# An antibody Fv against a HicB family protein

How does an antibody grip a surface where greasy side chains sit among charged and polar ones? Covering a hydrophobic patch releases water, which is favorable, but covering its polar neighbors has a cost unless they find new partners. That is the problem posed by the helices, strands and loops of this site on a bacterial HicB family protein.

Here is the target: MKAFKNTLQKGSVRYVVFKEKDTYFGVALEFNVVVEGASQIEAIVLLNEAVQGYLESARKSKLRPQVLNQSIESEYEKMWQVAQGNETKKRTTRLTKSPYVLSSGQFNLAFA

And here is our starting Fv: VH: EVTLKESGPALVKPTQTLTLTCTFSGFSLDTSGYGVGWIRQPPGKALEWLANIGSNDEKYYNPSLKNRLTISKDTSKNQVVLTMTNMDPVDTATYYCARVSYFRIDVWGQGTMVTVSS VL: DIQMTQSPSSLSASVGDRVTITCLASEDIDFFLAWYQQKPGKAPKLLIYAAQMLQSGVPSRFSGSGSGTDYTLTISSLQPEDFATYYCQQFRSKPETFGGGTKVEIK

The predicted pose of the binder on its target:
Amino acid sequence: MKAFKNTLQKGSVRYVVFKEKDTYFGVALEFNVVVEGASQIEAIVLLNEAVQGYLESARKSKLRPQVLNQSIESEYEKMWQVAQGNETKKRTTRLTKSPYVLSSGQFNLAFA
Amino acid sequence: EVTLKESGPALVKPTQTLTLTCTFSGFSLDTSGYGVGWIRQPPGKALEWLANIGSNDEKYYNPSLKNRLTISKDTSKNQVVLTMTNMDPVDTATYYCARVSYFRIDVWGQGTMVTVSS
Amino acid sequence: DIQMTQSPSSLSASVGDRVTITCLASEDIDFFLAWYQQKPGKAPKLLIYAAQMLQSGVPSRFSGSGSGTDYTLTISSLQPEDFATYYCQQFRSKPETFGGGTKVEIK
């Protein structure tokens, strides 16, 4: 058994916010929570609220750590890596067809 | 209704340790995404963040003051305590406790004025 | 630390005027900014969070805008009760630093 990054008491969840057509999406990677909003700012605020609700529900039900450390969809992981500048210039060029990331960061699970 | 109220001494001598207590109601510090923070404001000057404490006892301090600050909580009493060592006249300020979240400080206490003088 | 430079430091305006106050961050804060109003002798009151989200109970004449490093608080039609000092605060990274404040005086 490998140690989980996130527990009911502490950790962080990575997020990305991106736009497709006229809709803004926020994704919490480790929770596979996806929200949509009318703007970049609305999407990130709604995402944070959804993350807090997901965590509160998991705490109330005393769920196992796996629900907080889910397998991350590869497309969202690619978005995160592009947003952090971790993709090489060569790979970044090959990935430019992906929805562009407007915002990224981490939400601390134990504290706002 | 969410409320927070600061209590502690109004006058402290230089070099002494200041202890402030925040008594709050209307939210859970243990299970919510909210924390409690301390902010100070010298007379006529800007606000300065001091420290936050959240659920699961995670603590954050202003780096310029971290060797002087200690924050703790007593959730059975709905209290957060800040101590600040080696007080100096430049630390004279109104001290606020407040409810903090990821994007904002949404509820403030009324503040307590602390004067540091001989 | 992220430095928050707020301008102007003070201004005077008439009731009904449109007032703008700016905050400049020393690095990109990605909409992690709040605006507060503080009246003399009172604690600050939250107006705007996440750069442009209106806090519940705040009049709609207050609005926030901006992105990256440049952010603005606008009061579309100044009212007598808007005499106060206004502060921004960034929430991008600890320490969550404040701007120096803008005092608004109503003529």
């Amino acid at each position: 058994m490998k140690a989980f990054k996130n527990t009911l008491q502490k950790g962080s969840v990575r997020y990305v916010v991106f736009k497709e057509k006229d809709t803004y999406f926020g994704v919490a990677l480790e929770f596979n929570v996806v929200v949509e909003g009318a703007s970049q700012i609305e999407a990130i605020v709604l995402l944070n609220e959804a993350v807090q609700g997901y965590l509160e529900s998991a705490r109330k039900s005393k769920l196992r750590p796996q629900v907080l450390n889910q397998s991350i969809e590869s497309e969202y992981e690619k978005m995160w890596q592009v947003a952090q500048g971790n993709e090489t210039k060569k790979r970044t060029t090959r990935l430019t067809k992906s929805p562009y990331v407007l915002s990224s960061g981490q939400f601390n699970l134990a504290f706002a | 209704e969410v409320t927070l109220k600061e209590s502690g001494p109004a006058l402290v001598k230089p070099t002494q340790t200041l202890t402030l207590t925040c008594t709050f109601s209307g939210f859970s510090l243990d299970t919510s995404g909210y924390g409690v923070g301390w902010i100070r404001q010298p007379p006529g000057k800007a606000l300065e963040w001091l420290a936050n404490i959240g659920s699961n006892d995670e603590k954050y301090y202003n780096p310029s003051l971290k060797n002087r600050l200690t924050i703790s909580k007593d959730t059975s009493k709905n209290q957060v305590v800040l101590t600040m060592t080696n007080m100096d006249p430049v630390d004279t300020a109104t001290y606020y406790c407040a409810r903090v979240s990821y994007f904002r400080i949404d509820v403030w206490g009324q503040g307590t004025m602390v004067t540091v003088s001989s | 630390d992220i430095q928050m430079t707020q301008s102007p430091s003070s201004l005077s305006a008439s009731v009904g005027d449109r007032v703008t106050i700016t905050c400049l961050a020393s690095e990109d804060i990605d909409f992690f900014l709040a605006w507060y109003q503080q009246k003399p002798g009172k604690a600050p009151k939250l107006l705007i969070y996440a750069a442009q989200m209106l806090q519940s109970g705040v009049p709609s004449r207050f609005s926030g805008s901006g992105s990256g490093t440049d952010y603005t608080l606008t009061i579309s039609s100044l009212q007598p009760e808007d005499f106060a000092t206004y502060y921004c605060q960034q929430f991008r990274s600890k320490p969550e630093t404040f701007g120096g404040g803008t005092k608004v005086e109503i003529k």

Every structure and every change in binding I describe is computed by a prediction model, not measured. I mark the binder's heavy and light chains H: and L:, and target residues carry no prefix. Numbering is sequential along each chain. Each round makes one or two swaps in the best design so far, which I call the reference.

## CDR-H3 and the light chain beside it

Round one is H:F103Y. This CDR-H3 phenylalanine rests against I44, V45 and N48 on a target helix. Within the binder, the change sharply decreases predicted affinity. The variant has no reliable pose, but the only addition is a hydroxyl, so I suspect this largely greasy spot lacks room or a partner for it.

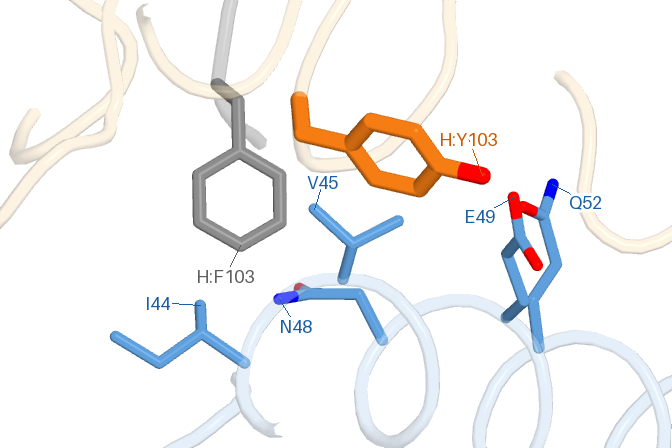
H:F103Y, with the old side chain gray, the new one orange, and target residues including I44, V45 and N48 blue. The close-ups each come from a single predicted structure, whose polar contacts are dashed; only those that persist from model to model count as bonds in the text.

Round two pairs H:Y102W with L:D30H. The CDR-H3 tyrosine hydrogen-bonds to the backbone of Q106 and lies against F107 and A112, while the CDR-L1 aspartate hydrogen-bonds to Q40 and S103. Under these swaps, computed affinity moves downward, and the binder's placement becomes uncertain. Either could disrupt hydrogen bonding, and I cannot divide the blame.

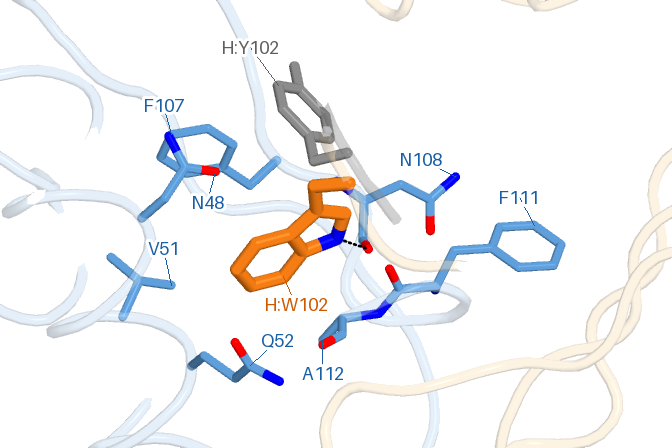
H:Y102W among target residues N48, Q52, F107, F111 and A112.

Round three, L:Y49D, replaces a framework tyrosine that leans on V45. I'd call it a predicted loser for binding. There is no dependable pose to inspect, though a short, charged side chain is probably a poor cover for valine.

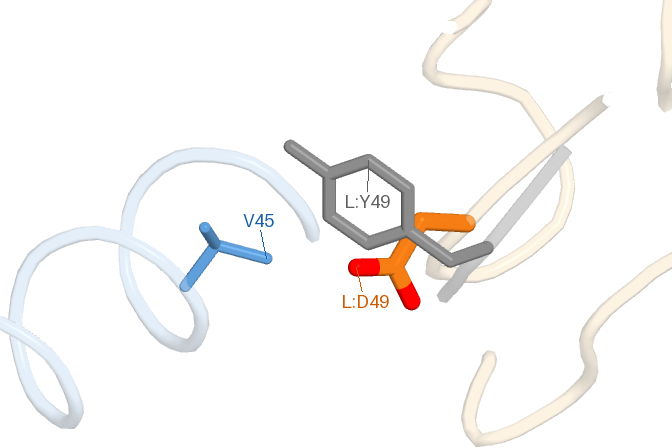
L:Y49D near target V45, with the variant laid onto the reference pose.

## The heavy chain around the target's tail

Round four is H:G54Y in CDR-H2, where glycine just brushes A110 and F111, near the target's C terminus. Consider the prediction: this swap worsens binding greatly. No trustworthy pose emerges. Glycine fits tight spaces and allows unusual backbone angles, and either property might matter here.

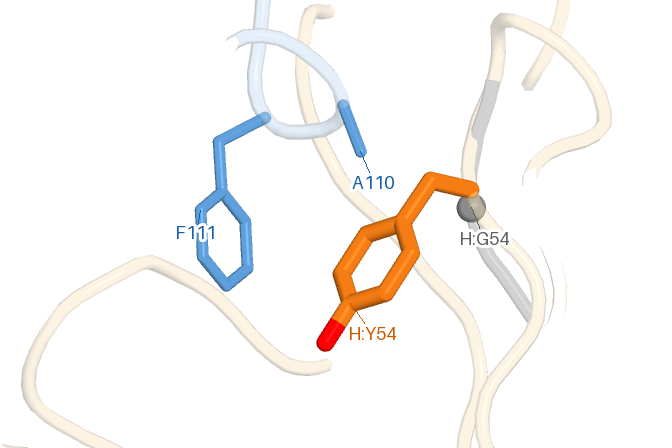
H:G54Y beside target A110 and F111.

Round five, H:S101V, changes a CDR-H3 serine that grazes A112. With valine present, the binder's hold is expected to loosen. The model cannot place this variant with confidence, and so faint an original contact explains little. Perhaps the branched side chain disturbs the loop.

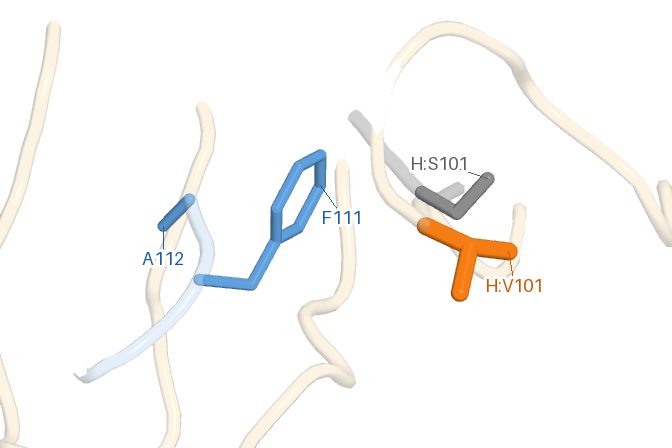
H:S101V with target F111 and A112.

Round six is H:G35Y, at a CDR-H1 glycine in marginal contact with F111. As for this variant, it is predicted to bind more loosely. Its pose is unresolved, so I can only suggest that the ring does not fit.

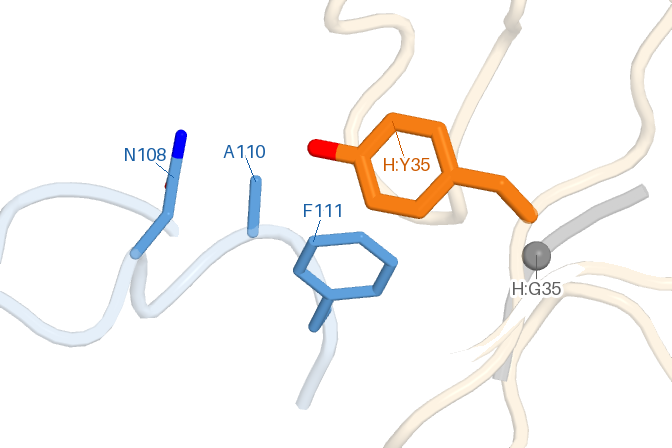
H:G35Y with target N108, A110 and F111.

Round seven, H:S32G, removes a CDR-H1 side chain at a position that scarcely reaches R59. The change does not appreciably alter predicted affinity, so we keep serine. The glycine skims Q52, R59 and A110. Elsewhere, H:Y102 picks up F111 while H:N56 stops packing against Q9, and these small changes may cancel.

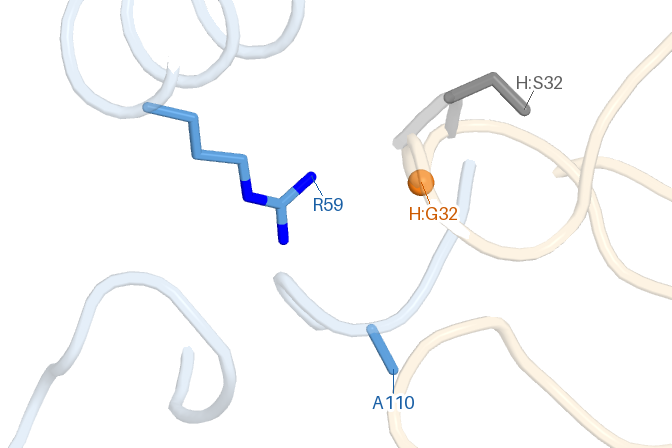
H:S32G near target R59 and A110.

Round eight, H:G54F, returns to the glycine lightly touching A110 and F111. Under this swap, modelled affinity moves far downward, again without a reliable pose. Since phenylalanine and tyrosine both fare badly, the hydroxyl is an unlikely culprit. Ring bulk or the loss of glycine's flexibility would account for both.

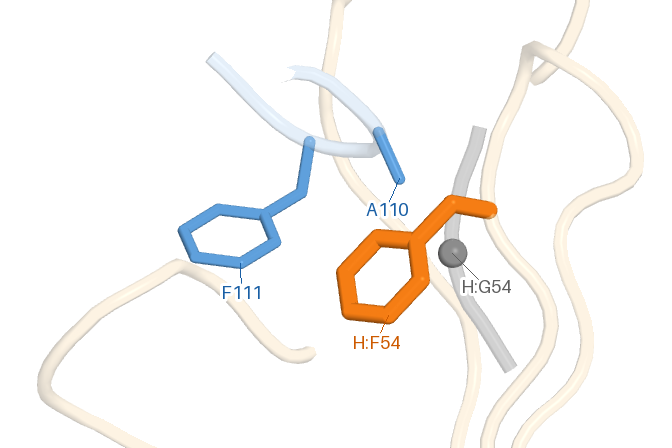
H:G54F beside target A110 and F111.

## The light chain around I41

Round nine is L:M53R, at a CDR-L2 methionine lying against I41. On the prediction, I'd call arginine a loser here. I have no firm pose to read, but putting a charge against a hydrophobic side chain plausibly carries a desolvation cost, even with acidic E42 nearby.

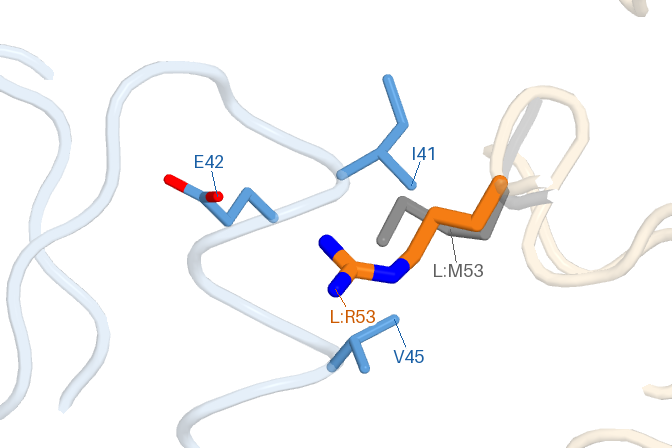
L:M53R laid onto the reference pose, with target I41, E42 and V45.

Round ten is L:F31H in CDR-L1, where phenylalanine covers Q40 and I41. Consider this smaller, more polar ring, which in the model leaves binding about where it was. Histidine keeps only the I41 contact. L:A50 also settles against I41 as L:M53 leaves it, and H:N56 loses its packing with Q9. Apparently either ring can serve. Our reference is still the starting design.

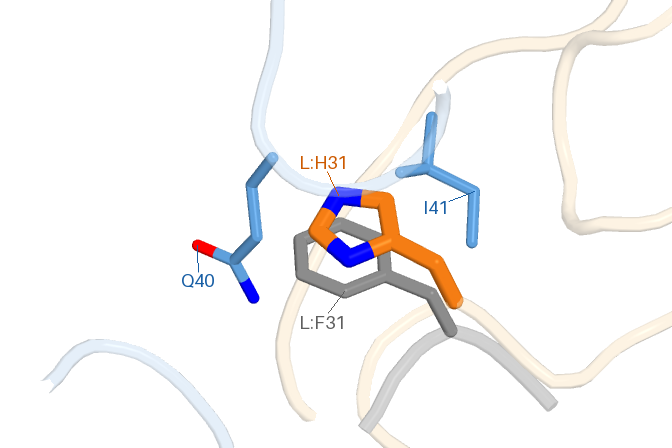
L:F31H beside target Q40 and I41.

## CDR-H2 and CDR-L3 beside the target's loops

Round eleven is H:N56D. This CDR-H2 asparagine hydrogen-bonds to the backbone of Q9 and nestles against Q9 and A110. With aspartate present, the computed grip holds about steady, and the swap is not kept. Aspartate contacts K10 and A110, while H:E58 loses its hydrogen bond to N108. Having an acid near a lysine may offset the lost bonds, or those bonds may contribute little.

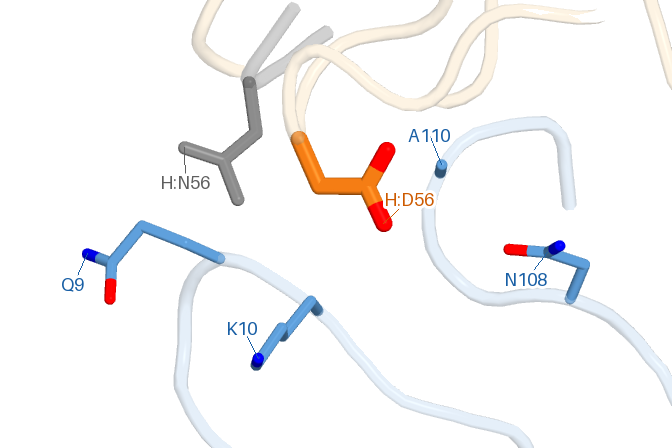
H:N56D among target Q9, K10, N108 and A110.

Round twelve, L:E96Y, changes a CDR-L3 glutamate with no consistent contact with the target. As for this one, it is predicted to bind more tightly, and it becomes the reference.

The tyrosine itself only grazes A112. Farther away, H:R104 forms a salt bridge with E49 and L:M53 meets E42, while hydrogen bonds disappear from H:E58 to N108 and from L:D30 to Q40 and S103. The direct contact hardly explains the gain. This position typically lies near the junction of the two antibody chains, so my guess is that a neutral ring changes how the loops sit.

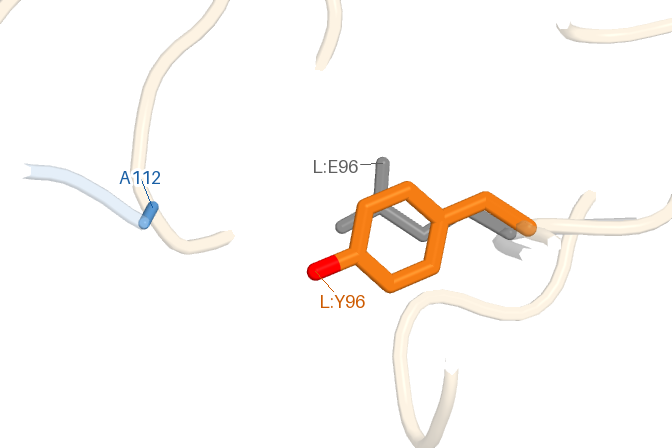
L:E96Y near target A112, with the old binder laid onto the new pose.

Round thirteen is H:N56L, at the asparagine that still touches Q9 and A110 and bonds to the Q9 backbone. Within this binder, the change increases predicted affinity, and we carry it forward with L:Y96.

Leucine gives up the hydrogen bond but packs against Q9, R59 and A110. Nearby, H:S32 now rests on E56 and hydrogen-bonds to it through both backbone and side chain. Remember that glutamine and arginine have greasy stems beneath their polar tips. Aspartate loses the same bond at no clear cost, so I infer that nonpolar packing is worth more here.

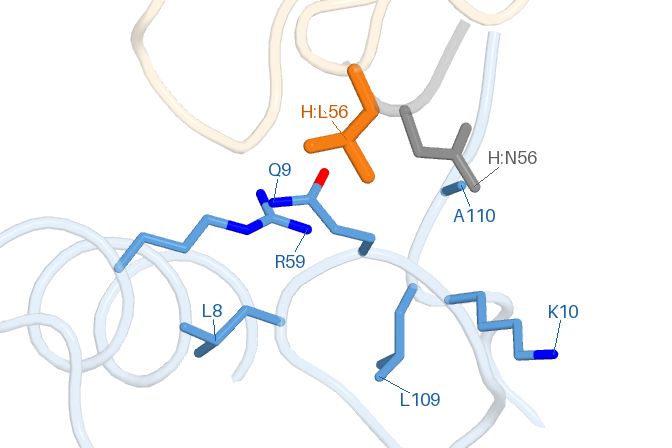
H:N56L among target Q9, K10, R59, L109 and A110.

## CDR-H1 and the light-chain loops

Round fourteen combines H:Y34W in CDR-H1 with L:K94W in CDR-L3. The tyrosine makes only glancing contact with F111, as does the lysine with A112. Under the pair, predicted affinity moves steeply downward, so the reference stands.

H:W34 still only skims F111, L:W94 finds no lasting partner, and the binder shifts on the target. H:Y60 gains contacts with N108 and F111, and H:F103 with I44, but H:S32 loses its hold on E56. The extra bulk may displace the binder without adding useful contact of its own, though I cannot say which swap is responsible.

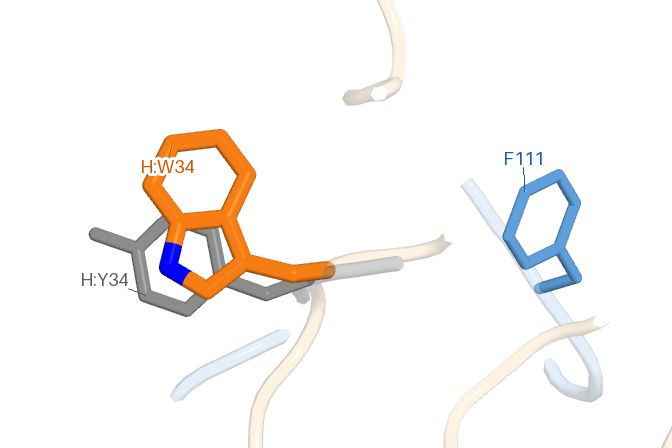
H:Y34W beside target F111.

Round fifteen pairs H:G33Y in CDR-H1 with L:F32Y in CDR-L1. In the reference, the glycine's backbone hydrogen-bonds to Q52, and the phenylalanine has no persistent target contact. I'd call this pair a predicted winner, and both swaps stay.

H:Y33 lies against Q52, L55, E56, L109 and F111. It hydrogen-bonds to E56 through its backbone and to the backbone of N108 through its hydroxyl. L:Y32 merely brushes Y15. Meanwhile H:T31 settles against R59 and K60, and H:S32 trades its bonds to E56 and its side-chain bond to R59 for a backbone bond to R59. A ring bridging the helix and the tail is an attractive explanation, but neither swap is tested alone, so the credit belongs to the pair.

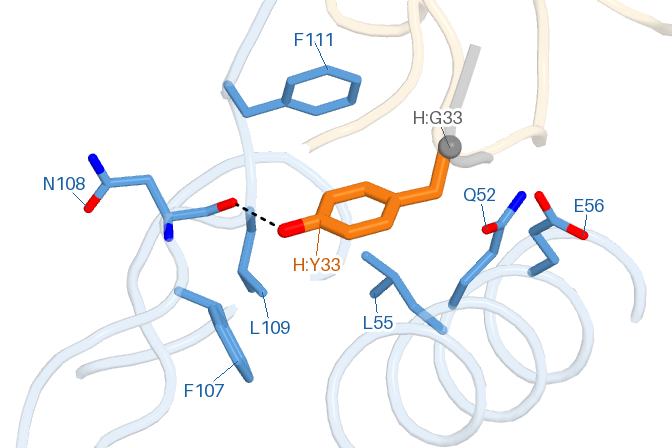
H:G33Y among target Q52, L55, E56, N108, L109 and F111.

## The whole interface

The best design overall carries H:G33Y, H:N56L, L:F32Y and L:E96Y. It has a confidently modelled interface and is predicted to bind far better than the start.

Here is its sequence: VH: EVTLKESGPALVKPTQTLTLTCTFSGFSLDTSYYGVGWIRQPPGKALEWLANIGSLDEKYYNPSLKNRLTISKDTSKNQVVLTMTNMDPVDTATYYCARVSYFRIDVWGQGTMVTVSS VL: DIQMTQSPSSLSASVGDRVTITCLASEDIDFYLAWYQQKPGKAPKLLIYAAQMLQSGVPSRFSGSGSGTDYTLTISSLQPEDFATYYCQQFRSKPYTFGGGTKVEIK

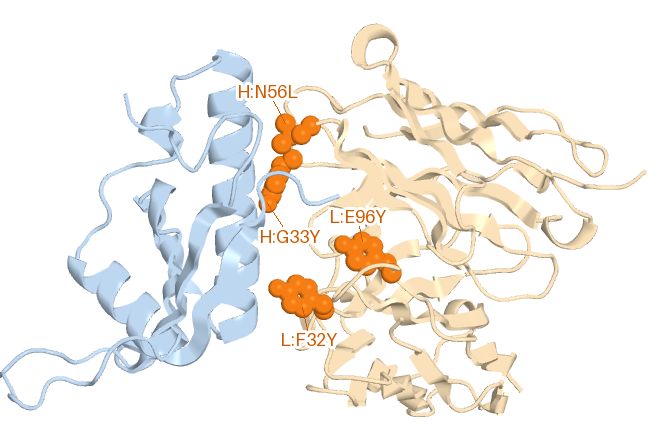
The final complex, with the target pale blue, the binder pale orange, and side chains that differ from the start as orange spheres.

So what does this target want? The predictions favor aromatic and nonpolar side chains along its helix and tail. In the heavy chain, tyrosine at H:33 spans the two, tyrosine at H:102 meets N48, F107 and F111, phenylalanine at H:103 covers V45 and N48, and leucine at H:56 lies among Q9, R59 and A110. Around them, H:S32, H:Y34, H:N52 and H:E58 supply hydrogen bonds.

In the light chain, they favor uncharged cover for I41, I44 and V45: a ring at L:31, tyrosine at L:49 and methionine at L:53. They also prefer tyrosine to glutamate at L:96, although it hardly reaches the target.

They argue against aspartate at L:49, arginine at L:53, a hydroxyl on the ring at H:103, valine at H:101, and aromatic replacements for the glycines at H:35 and H:54. Both pairs that introduce tryptophan also fare worse. A large ring seems to pay where it has room, a surface to lie on and a partner for any polar group it buries.